Designing a minibinder against BetI

The starting design is a helical minibinder of 94 residues that rests its first and third helices against the transcriptional regulator BetI.

Target sequence: MSRTALKDSTRRRTAPKAERQQQLIDATIRSVARHGLSDTTTATVAREAGLSVGIINLHFQSKDRLLMETLRYLSEQYREAWEKAVAKAGDSPADKLAAMVAVDFRPPLCNRDQLAVWFAFWGESKSRPTYRKLCAERDRAYRAEMEQACRELVEEGGYETIDATTAAAALSAMTSGLWLDLLTSPRSVSRKRALEICRKYLATTFPRHFH

Starting design: SEEENKKADKLIDDMVAEVEEMLMKIDKKLKNGEKISDEEFKESYEAIEKIAKEAKEKLKKITDDKEKFKELEEFVKRLFKFLNSLIEEYKKMQ

Predicted starting complex, target first:
């Protein structure tokens, strides 16, 4: 049983347009993770994909467009993952927050290649307004959901000294900082410990909802 | 309509996939060092023109949406650009 042995040579060999574009996006993620953003070229992406450079130009026209669409894909995957987790958690704002934090530290979002790619794009966002806009769009939706859950907790629990906007911002900054720790200090910080740190913050901040 | 958009997208995807497969075959010959005749390149140009014309006529039967026709035309331009890049690469090897 091999992947190539399952295919008849007379069968359709072309991928649908969307599937081909996804192959190139996945190869771009691997190239950026392996070589960094500045050393990624249409040639390195073509090599990672096992495709010609011409295919990249057909589907994306340029390296810059391919990189932009890769960042867009990552942003959409991030949104889908936490939205699904929130939907599964139901109506409890405490369960929603717990679910959002948990998904940040689980596959598929929390893997070394994706973390490396996120920090590469974030590092370029000052000089690349398009990257900055896409990163900000990702952050805006995530923060709005966290802030809403925090507002509901403050109301339900009567936490008179807690500002919901500040709590949500602090939690978001904490998860980003822990992503950096996981990338740069993997022997010192595990996903389990990162999640524990976030859960302790929640328990300290909302003690009537988290224990 | 959503149904018309889905049909138009599939038509464009099928056209791109068909021509892409043909061009990938030429690319493979290039990378293997195989000779490619001027006639084979000419036949490829003619095939792209024929496939693109047929796709445009079919698209007219599916939708009036100007953006879908613009999308088709952009892909046709890129398919010719891909073929031209293969021709240029072949010339460099000679």
């Amino acid at each position: 049983m091999s992947r190539t042995a399952l295919k008849d040579s007379t069968r359709r060999r072309t991928a649908p347009k969307a599937e081909r574009q996804q192959q190139l996006i996945d190869a771009t993620i691997r190239s950026v993770a392996r070589h960094g953003l500045s050393d990624t070229t249409t040639a390195t992406v073509a090599r990672e994909a096992g495709l010609s450079v011409g295919i990249i130009n057909l589907h994306f026209q340029s390296k810059d467009r391919l990189l932009m669409e890769t960042l867009r894909y990552l942003s959409e995957q991030y949104r889908e993952a936490w939205e699904k987790a929130v939907a599964k958690a139901g109506d409890s704002p405490a369960d929603k927050l717990a679910a959002m934090v948990a998904v940040d530290f689980r596959p598929p979002l929390c893997n070394r290649d994706q973390l490396a790619v996120w920090f590469a794009f974030w590092g370029e966002s000052k000089s690349r307004p398009t990257y900055r806009k896409l990163c900000a769009e990702r952050d805006r939706a995530y923060r709005a959901e966290m802030e809403q859950a925090c507002r509901e907790l403050v109301e339900e629990g009567g936490y008179e000294t807690i500002d919901a906007t500040t709590a949500a911002a602090a939690l978001s900054a904490m998860t980003s900082g822990l992503w950096l720790d996981l990338l740069t200090s993997p022997r010192s910080v595990s996903r389990k410990r990162a999640l524990e740190i976030c859960r302790k913050y929640l328990a300290t901040t909302f003690p009537r909802h988290f224990h | 309509s959503e149904e018309e958009n889905k049909k138009a997208d599939k038509l464009i995807d099928d056209m791109v996939a068909e021509v892409e497969e043909m061009l990938m075959k030429i690319d493979k010959k290039l990378k293997n060092g195989e000779k490619i005749s001027d006639e084979e390149f000419k036949e490829s140009y003619e095939a792209i023109e024929k496939i693109a014309k047929e796709a445009k006529e079919k698209l007219k039967k599916i939708t009036d949406d100007k953006e879908k026709f613009k999308e088709l035309e952009e892909f046709v331009k890129r398919l010719f650009k891909f073929l031209n890049s293969l021709i240029e690469e072949y010339k460099k090897m000679q």

On the binder's first helix, Glu20 forms a salt bridge with target Arg20 and a hydrogen bond with target His59, while Met24 leans on target Ile55. On its third helix, Phe75, Arg78 and Leu79 gather around target Leu58, and Phe82 covers target Gly54 and Ile55.

All structures and outcomes here come from computer modelling, and none has been confirmed by experiment. Each candidate makes substitutions in the binder and is compared with the reference, the best design so far.

What does Arg78Lys/Phe82Tyr do? Arg78 touches target Leu58 and Gln61 and hydrogen-bonds to the Leu58 backbone, while Phe82 lies over target Gly54 and Ile55.

Prediction: The candidate ranks worse. The model cannot place it reliably, so there are no new contacts to interpret, and neither substitution can be singled out.

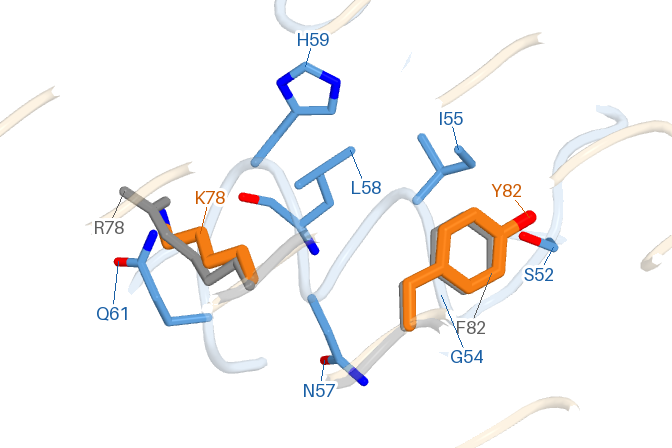
Arg78Lys/Phe82Tyr laid onto the earlier pose near target Gly54, Ile55, Leu58 and Gln61, with old side chains gray, new ones orange and target residues blue. The close-ups each come from a single predicted structure, whose polar contacts are dashed; the text follows the consensus of the predictions, so the two can differ.

How does Phe82Tyr fare in different company, as Asp13Ser/Glu67Asp/Phe82Tyr? Asp13 rests against target Lys17, and Glu67 has no lasting target contact.

Prediction: Computed binding goes up, and this becomes the reference. Ser13 hydrogen-bonds to the backbone of target Lys17. Tyr82 keeps the ring contacts and adds a hydrogen bond to target Ser52, as does the binder's unchanged Asp27. These bonds may secure both ends of the interface, though the credit cannot be divided.

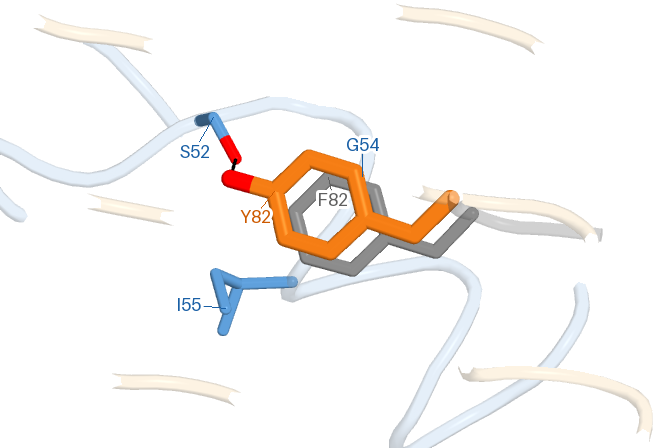
Phe82Tyr beside target Ser52, Gly54 and Ile55.

What about Ser44Thr/Glu54Lys? Both positions sit on the binder's second helix, without steady contact with BetI.

Prediction: This pair ranks better and is carried forward. Neither new side chain engages the target, so the contacts do not explain the gain.

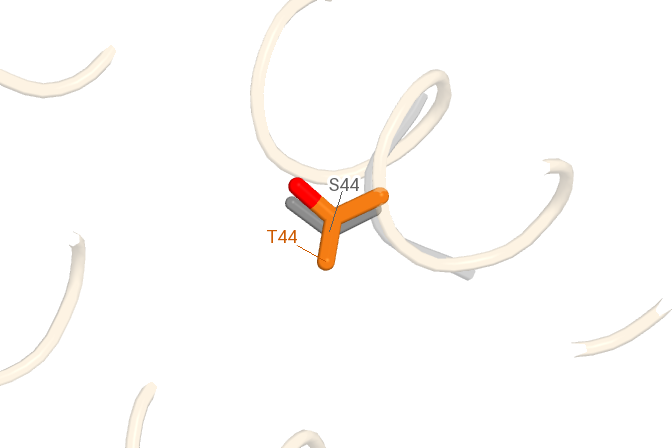
Ser44Thr, with no target residue close enough to be drawn.

What happens with Ser13Asp/Phe75Asp/Tyr82Phe? Ser13 and Tyr82 hydrogen-bond to target Lys17 and Ser52 respectively, and Phe75 touches target Lys17 and Leu58.

Prediction: Computed binding goes down sharply. The pose shifts, Asp75 has no steady partner, and the hydrogen bonds from binder positions 13, 27, 78 and 82 disappear. A small charged group is probably a poor neighbour for a leucine, but all three substitutions may contribute.

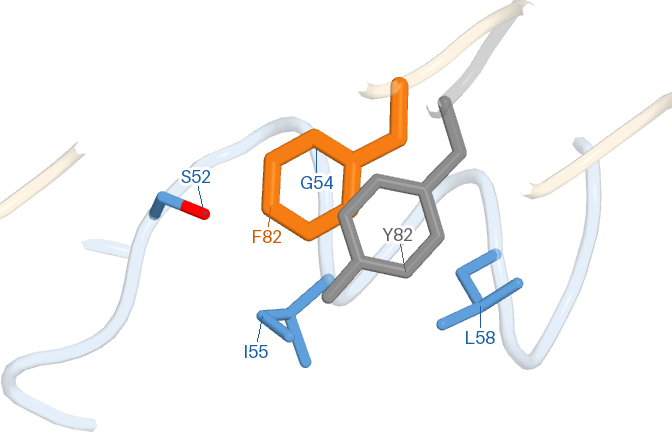
Tyr82Phe near target Ser52, Gly54, Ile55 and Leu58.

What does Phe75Tyr do alone? It adds a hydroxyl to the ring that meets target Lys17 and Leu58.

Prediction: It ranks worse. Tyr75 keeps both contacts and even gains a hydrogen bond to target Gln21. Perhaps that bond does not repay the cost of pulling the hydroxyl away from water.

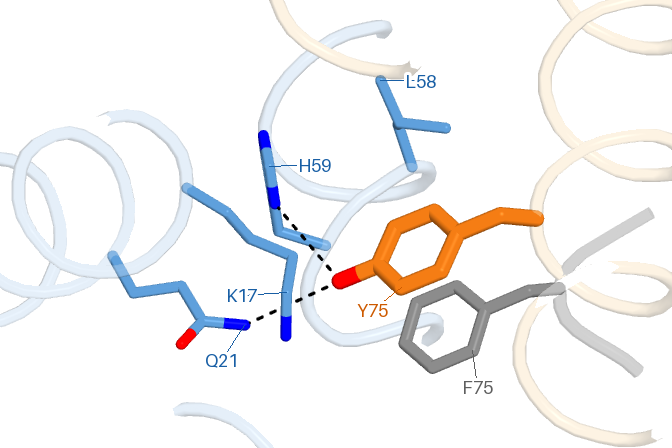
Phe75Tyr among target Lys17, Gln21, Leu58 and His59.

And Glu18Tyr/Phe75Ile? Glu18, on the first helix, has no steady target partner, while Phe75 spans target Lys17 and Leu58.

Prediction: The result is a large drop in computed binding. Ile75 only grazes Lys17, and both it and binder Glu20 lose touch with Leu58. A short, branched side chain probably cannot fill the ring's space, although Tyr18, which finds no partner, could also matter.

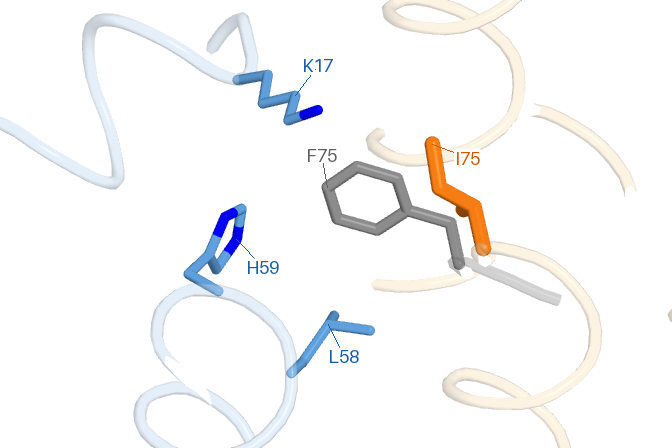
Phe75Ile near target Lys17, Leu58 and His59.

How does Ala17Leu compare? The binder's Ala17, on the first helix, touches target Thr14.

Prediction: It ranks about the same, so the reference stays. Leu17 meets target Pro16 instead, apparently trading one modest contact for another.

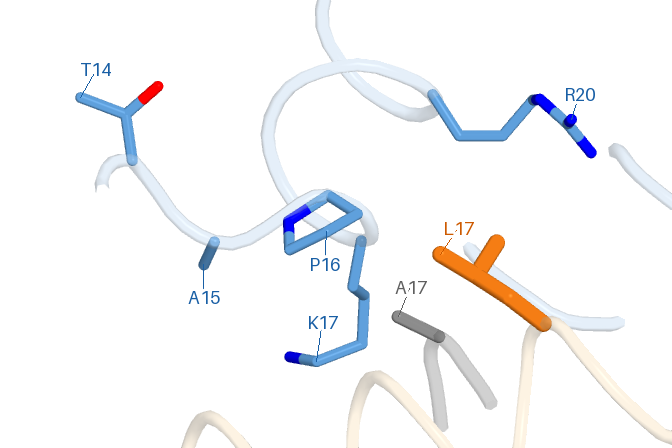
Ala17Leu alongside target Thr14, Ala15, Pro16, Lys17 and Arg20.

What comes of Glu18His/Met24Asn? Glu18 has no lasting contact with BetI, and Met24 lies against target Ile55.

Prediction: The candidate ranks far worse, with no dependable pose. Short, polar asparagine plausibly suits Ile55 less than flexible, nonpolar methionine does, but its effect cannot be separated from that of His18.

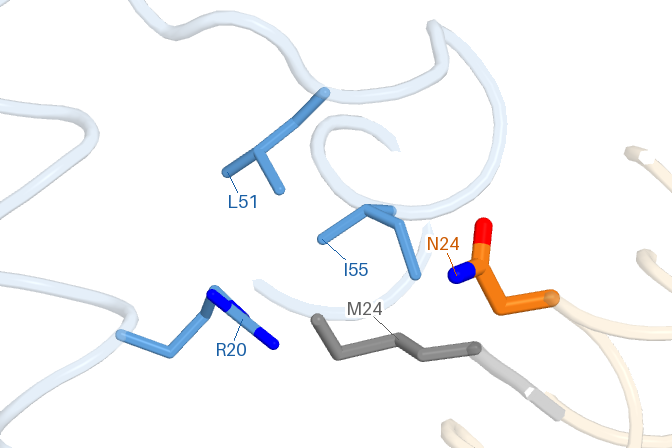
Met24Asn near target Arg20, Leu51 and Ile55.

What does Ala17Ser/Glu43Lys/Tyr82Leu change? Ala17 touches target Thr14, Glu43 on the second helix has no target partner, and Tyr82 engages target Ser52, Gly54 and Ile55.

Prediction: Computed binding goes down. Ser17 meets target Pro16, while Leu82 retains only Gly54, and both hydrogen bonds to Ser52 vanish. Losing tyrosine is a likely cause, since a flat ring can lie close over glycine while its hydroxyl reaches further, but the substitutions are not tested separately.

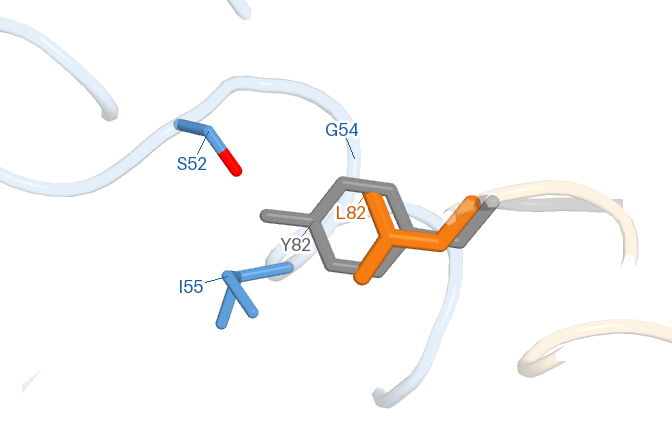
Tyr82Leu beside target Ser52, Gly54 and Ile55.

What is the effect of Asp27Ala? Asp27, on the first helix, hydrogen-bonds to target Ser52.

Prediction: This one ranks worse. Ala27 makes no steady contact, and as the only substitution it suggests that the carboxylate's bond to Ser52 is useful.

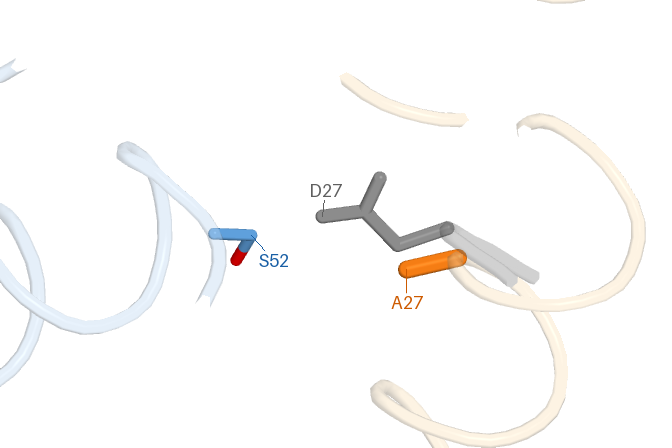
Asp27Ala opposite target Ser52.

How does Phe75Trp fare? It enlarges the ring that sits against target Lys17 and Leu58.

Prediction: Computed binding goes up, making this the new reference. Trp75 keeps both partners and reaches target His59. Elsewhere, binder Ala17 meets target Pro16 and Tyr82 meets target Leu58, while Arg78 loses its backbone hydrogen bond. The broad, mostly nonpolar ring seems to supply coverage that tyrosine's hydroxyl and the smaller side chains do not.

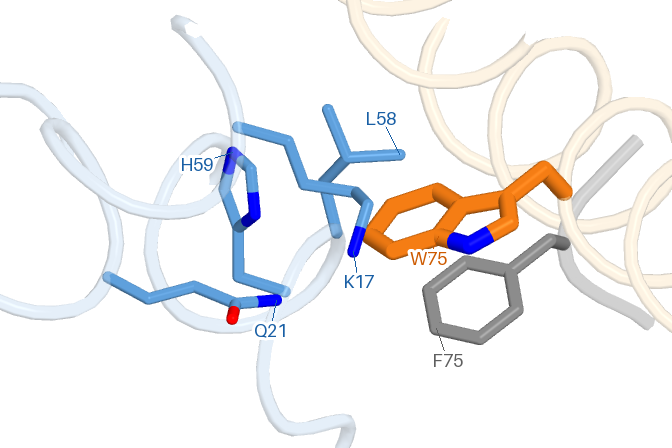
Phe75Trp among target Lys17, Gln21, Leu58 and His59.

What about Leu79Phe, one helical turn along? Leu79 touches only target Leu58.

Prediction: It ranks better and joins the reference. Phe79 has the same partner, and binder Val16 now contacts target Lys17. The larger ring may fill the space beside Leu58 more snugly.

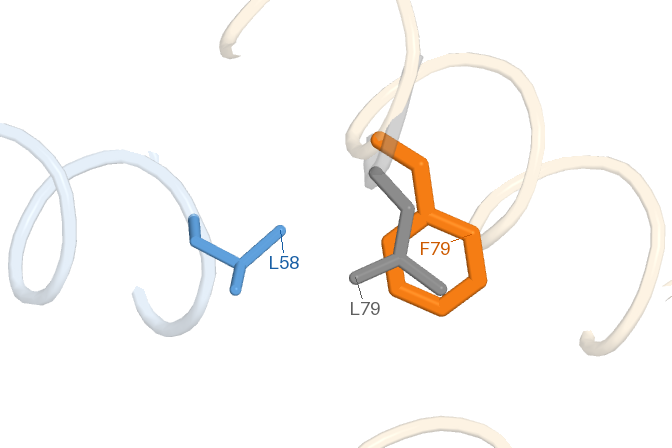
Leu79Phe next to target Leu58.

What follows from Asp14Glu/Glu43Lys/Tyr82Phe? Asp14 just brushes target Pro16, and Glu43 has no target partner. Tyr82 covers target Gly54, Ile55 and Leu58 and hydrogen-bonds to Ser52.

Prediction: Computed binding goes down. Phe82 keeps the ring contacts but cannot bond to Ser52, and neither Glu14 nor Lys43 engages the target. The missing hydroxyl is the most apparent explanation, though it is not isolated.

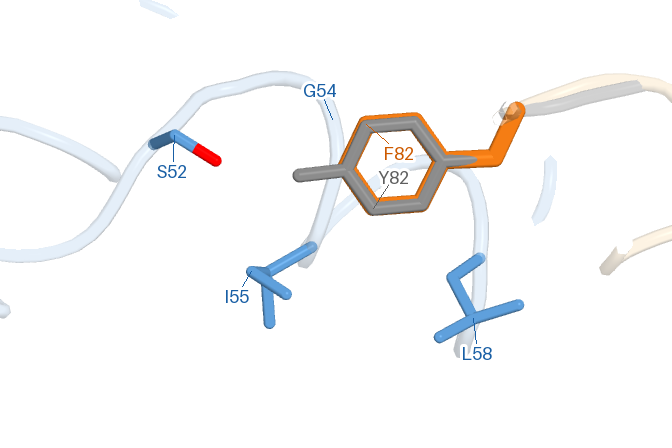
Tyr82Phe near target Ser52, Gly54, Ile55 and Leu58, with the old binder laid onto the new pose.

What does Arg78Thr do? In the current reference, Arg78 lies along target Leu58 and Gln61.

Prediction: The candidate ranks far worse. Thr78 still touches Leu58 but no longer reaches Gln61. Arginine's length may matter, and so may its particular headgroup, since the earlier candidate with lysine here also ranks worse.

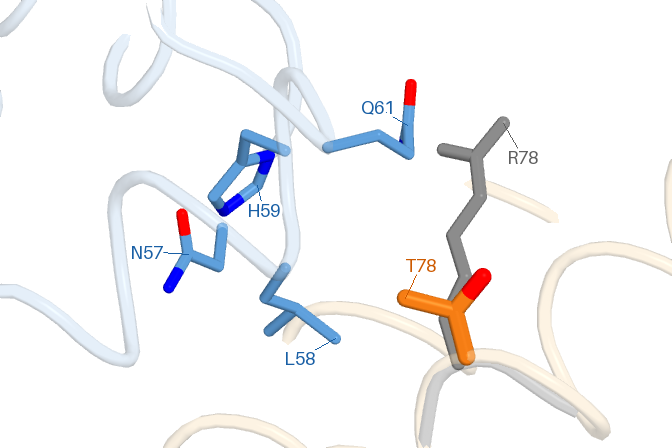
Arg78Thr near target Asn57, Leu58, His59 and Gln61.

And Asp27Leu? It puts a nonpolar side chain where Asp27 hydrogen-bonds to target Ser52.

Prediction: Computed binding goes down steeply. Leu27 hardly meets Ser52, and binder Tyr82 loses contact with target Leu58. Like alanine, leucine cannot make the hydrogen bond, and its bulk may also unsettle the nearby packing.

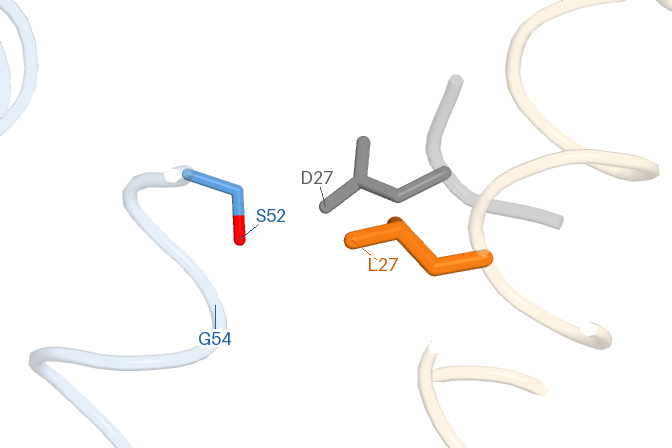
Asp27Leu near target Ser52 and Gly54.

How does Phe79Ile compare? The ring of Phe79 rests against target Leu58.

Prediction: It ranks worse. Ile79 makes only glancing contact with Leu58, and binder Glu20 loses that partner, although Arg78 regains its bond to the Leu58 backbone. Filling this space appears to count for more than that hydrogen bond.

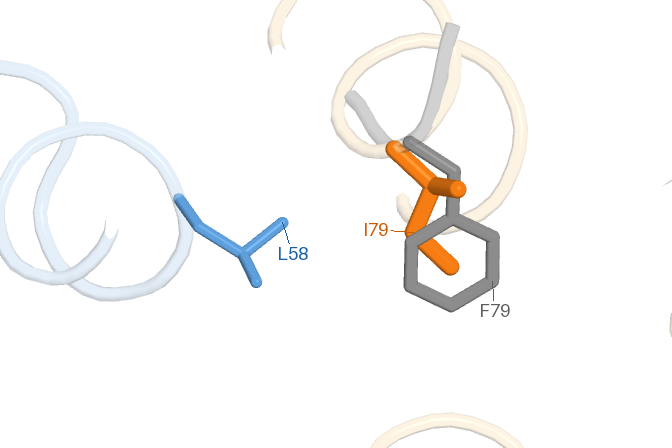
Phe79Ile beside target Leu58, with the old binder laid onto the new pose.

The best design overall carries Asp13Ser/Ser44Thr/Glu54Lys/Glu67Asp/Phe75Trp/Leu79Phe/Phe82Tyr. It ranks far better than the start, and its interface is predicted with confidence.

Final design: SEEENKKADKLISDMVAEVEEMLMKIDKKLKNGEKISDEEFKETYEAIEKIAKKAKEKLKKITDDKDKFKELEEWVKRFFKYLNSLIEEYKKMQ

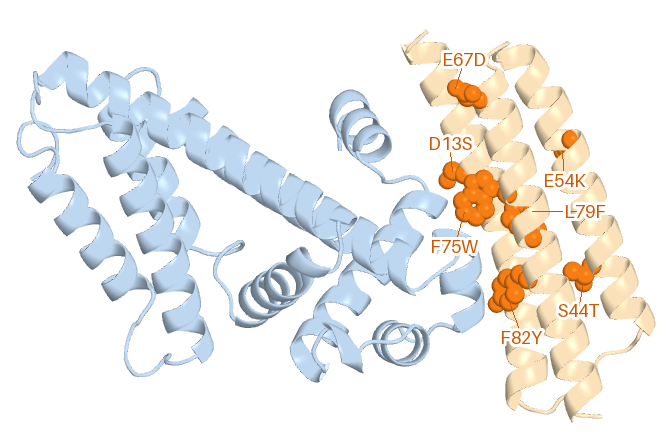
The final complex, with the target pale blue, the binder pale orange and side chains that differ from the start as orange spheres.

The predictions favor a binder that surrounds target Leu58 with large side chains: tryptophan at 75, arginine at 78, phenylalanine at 79 and tyrosine at 82. They also favor hydrogen bonds to target Ser52 from binder Asp27 and Tyr82. Along the first helix, the best design has Ser13 bonded to the backbone of target Lys17, Met24 against target Ile55, and Glu20 paired with target Arg20 and His59, though none of these is tested alone. Binder position 17 accepts alanine or leucine.

The predictions argue against smaller side chains at binder positions 75, 78 and 79, tyrosine at 75, nonpolar residues at 27 and, less certainly, giving up the hydroxyl at 82. Around target Leu58, they favor close, broad packing over an extra hydrogen bond.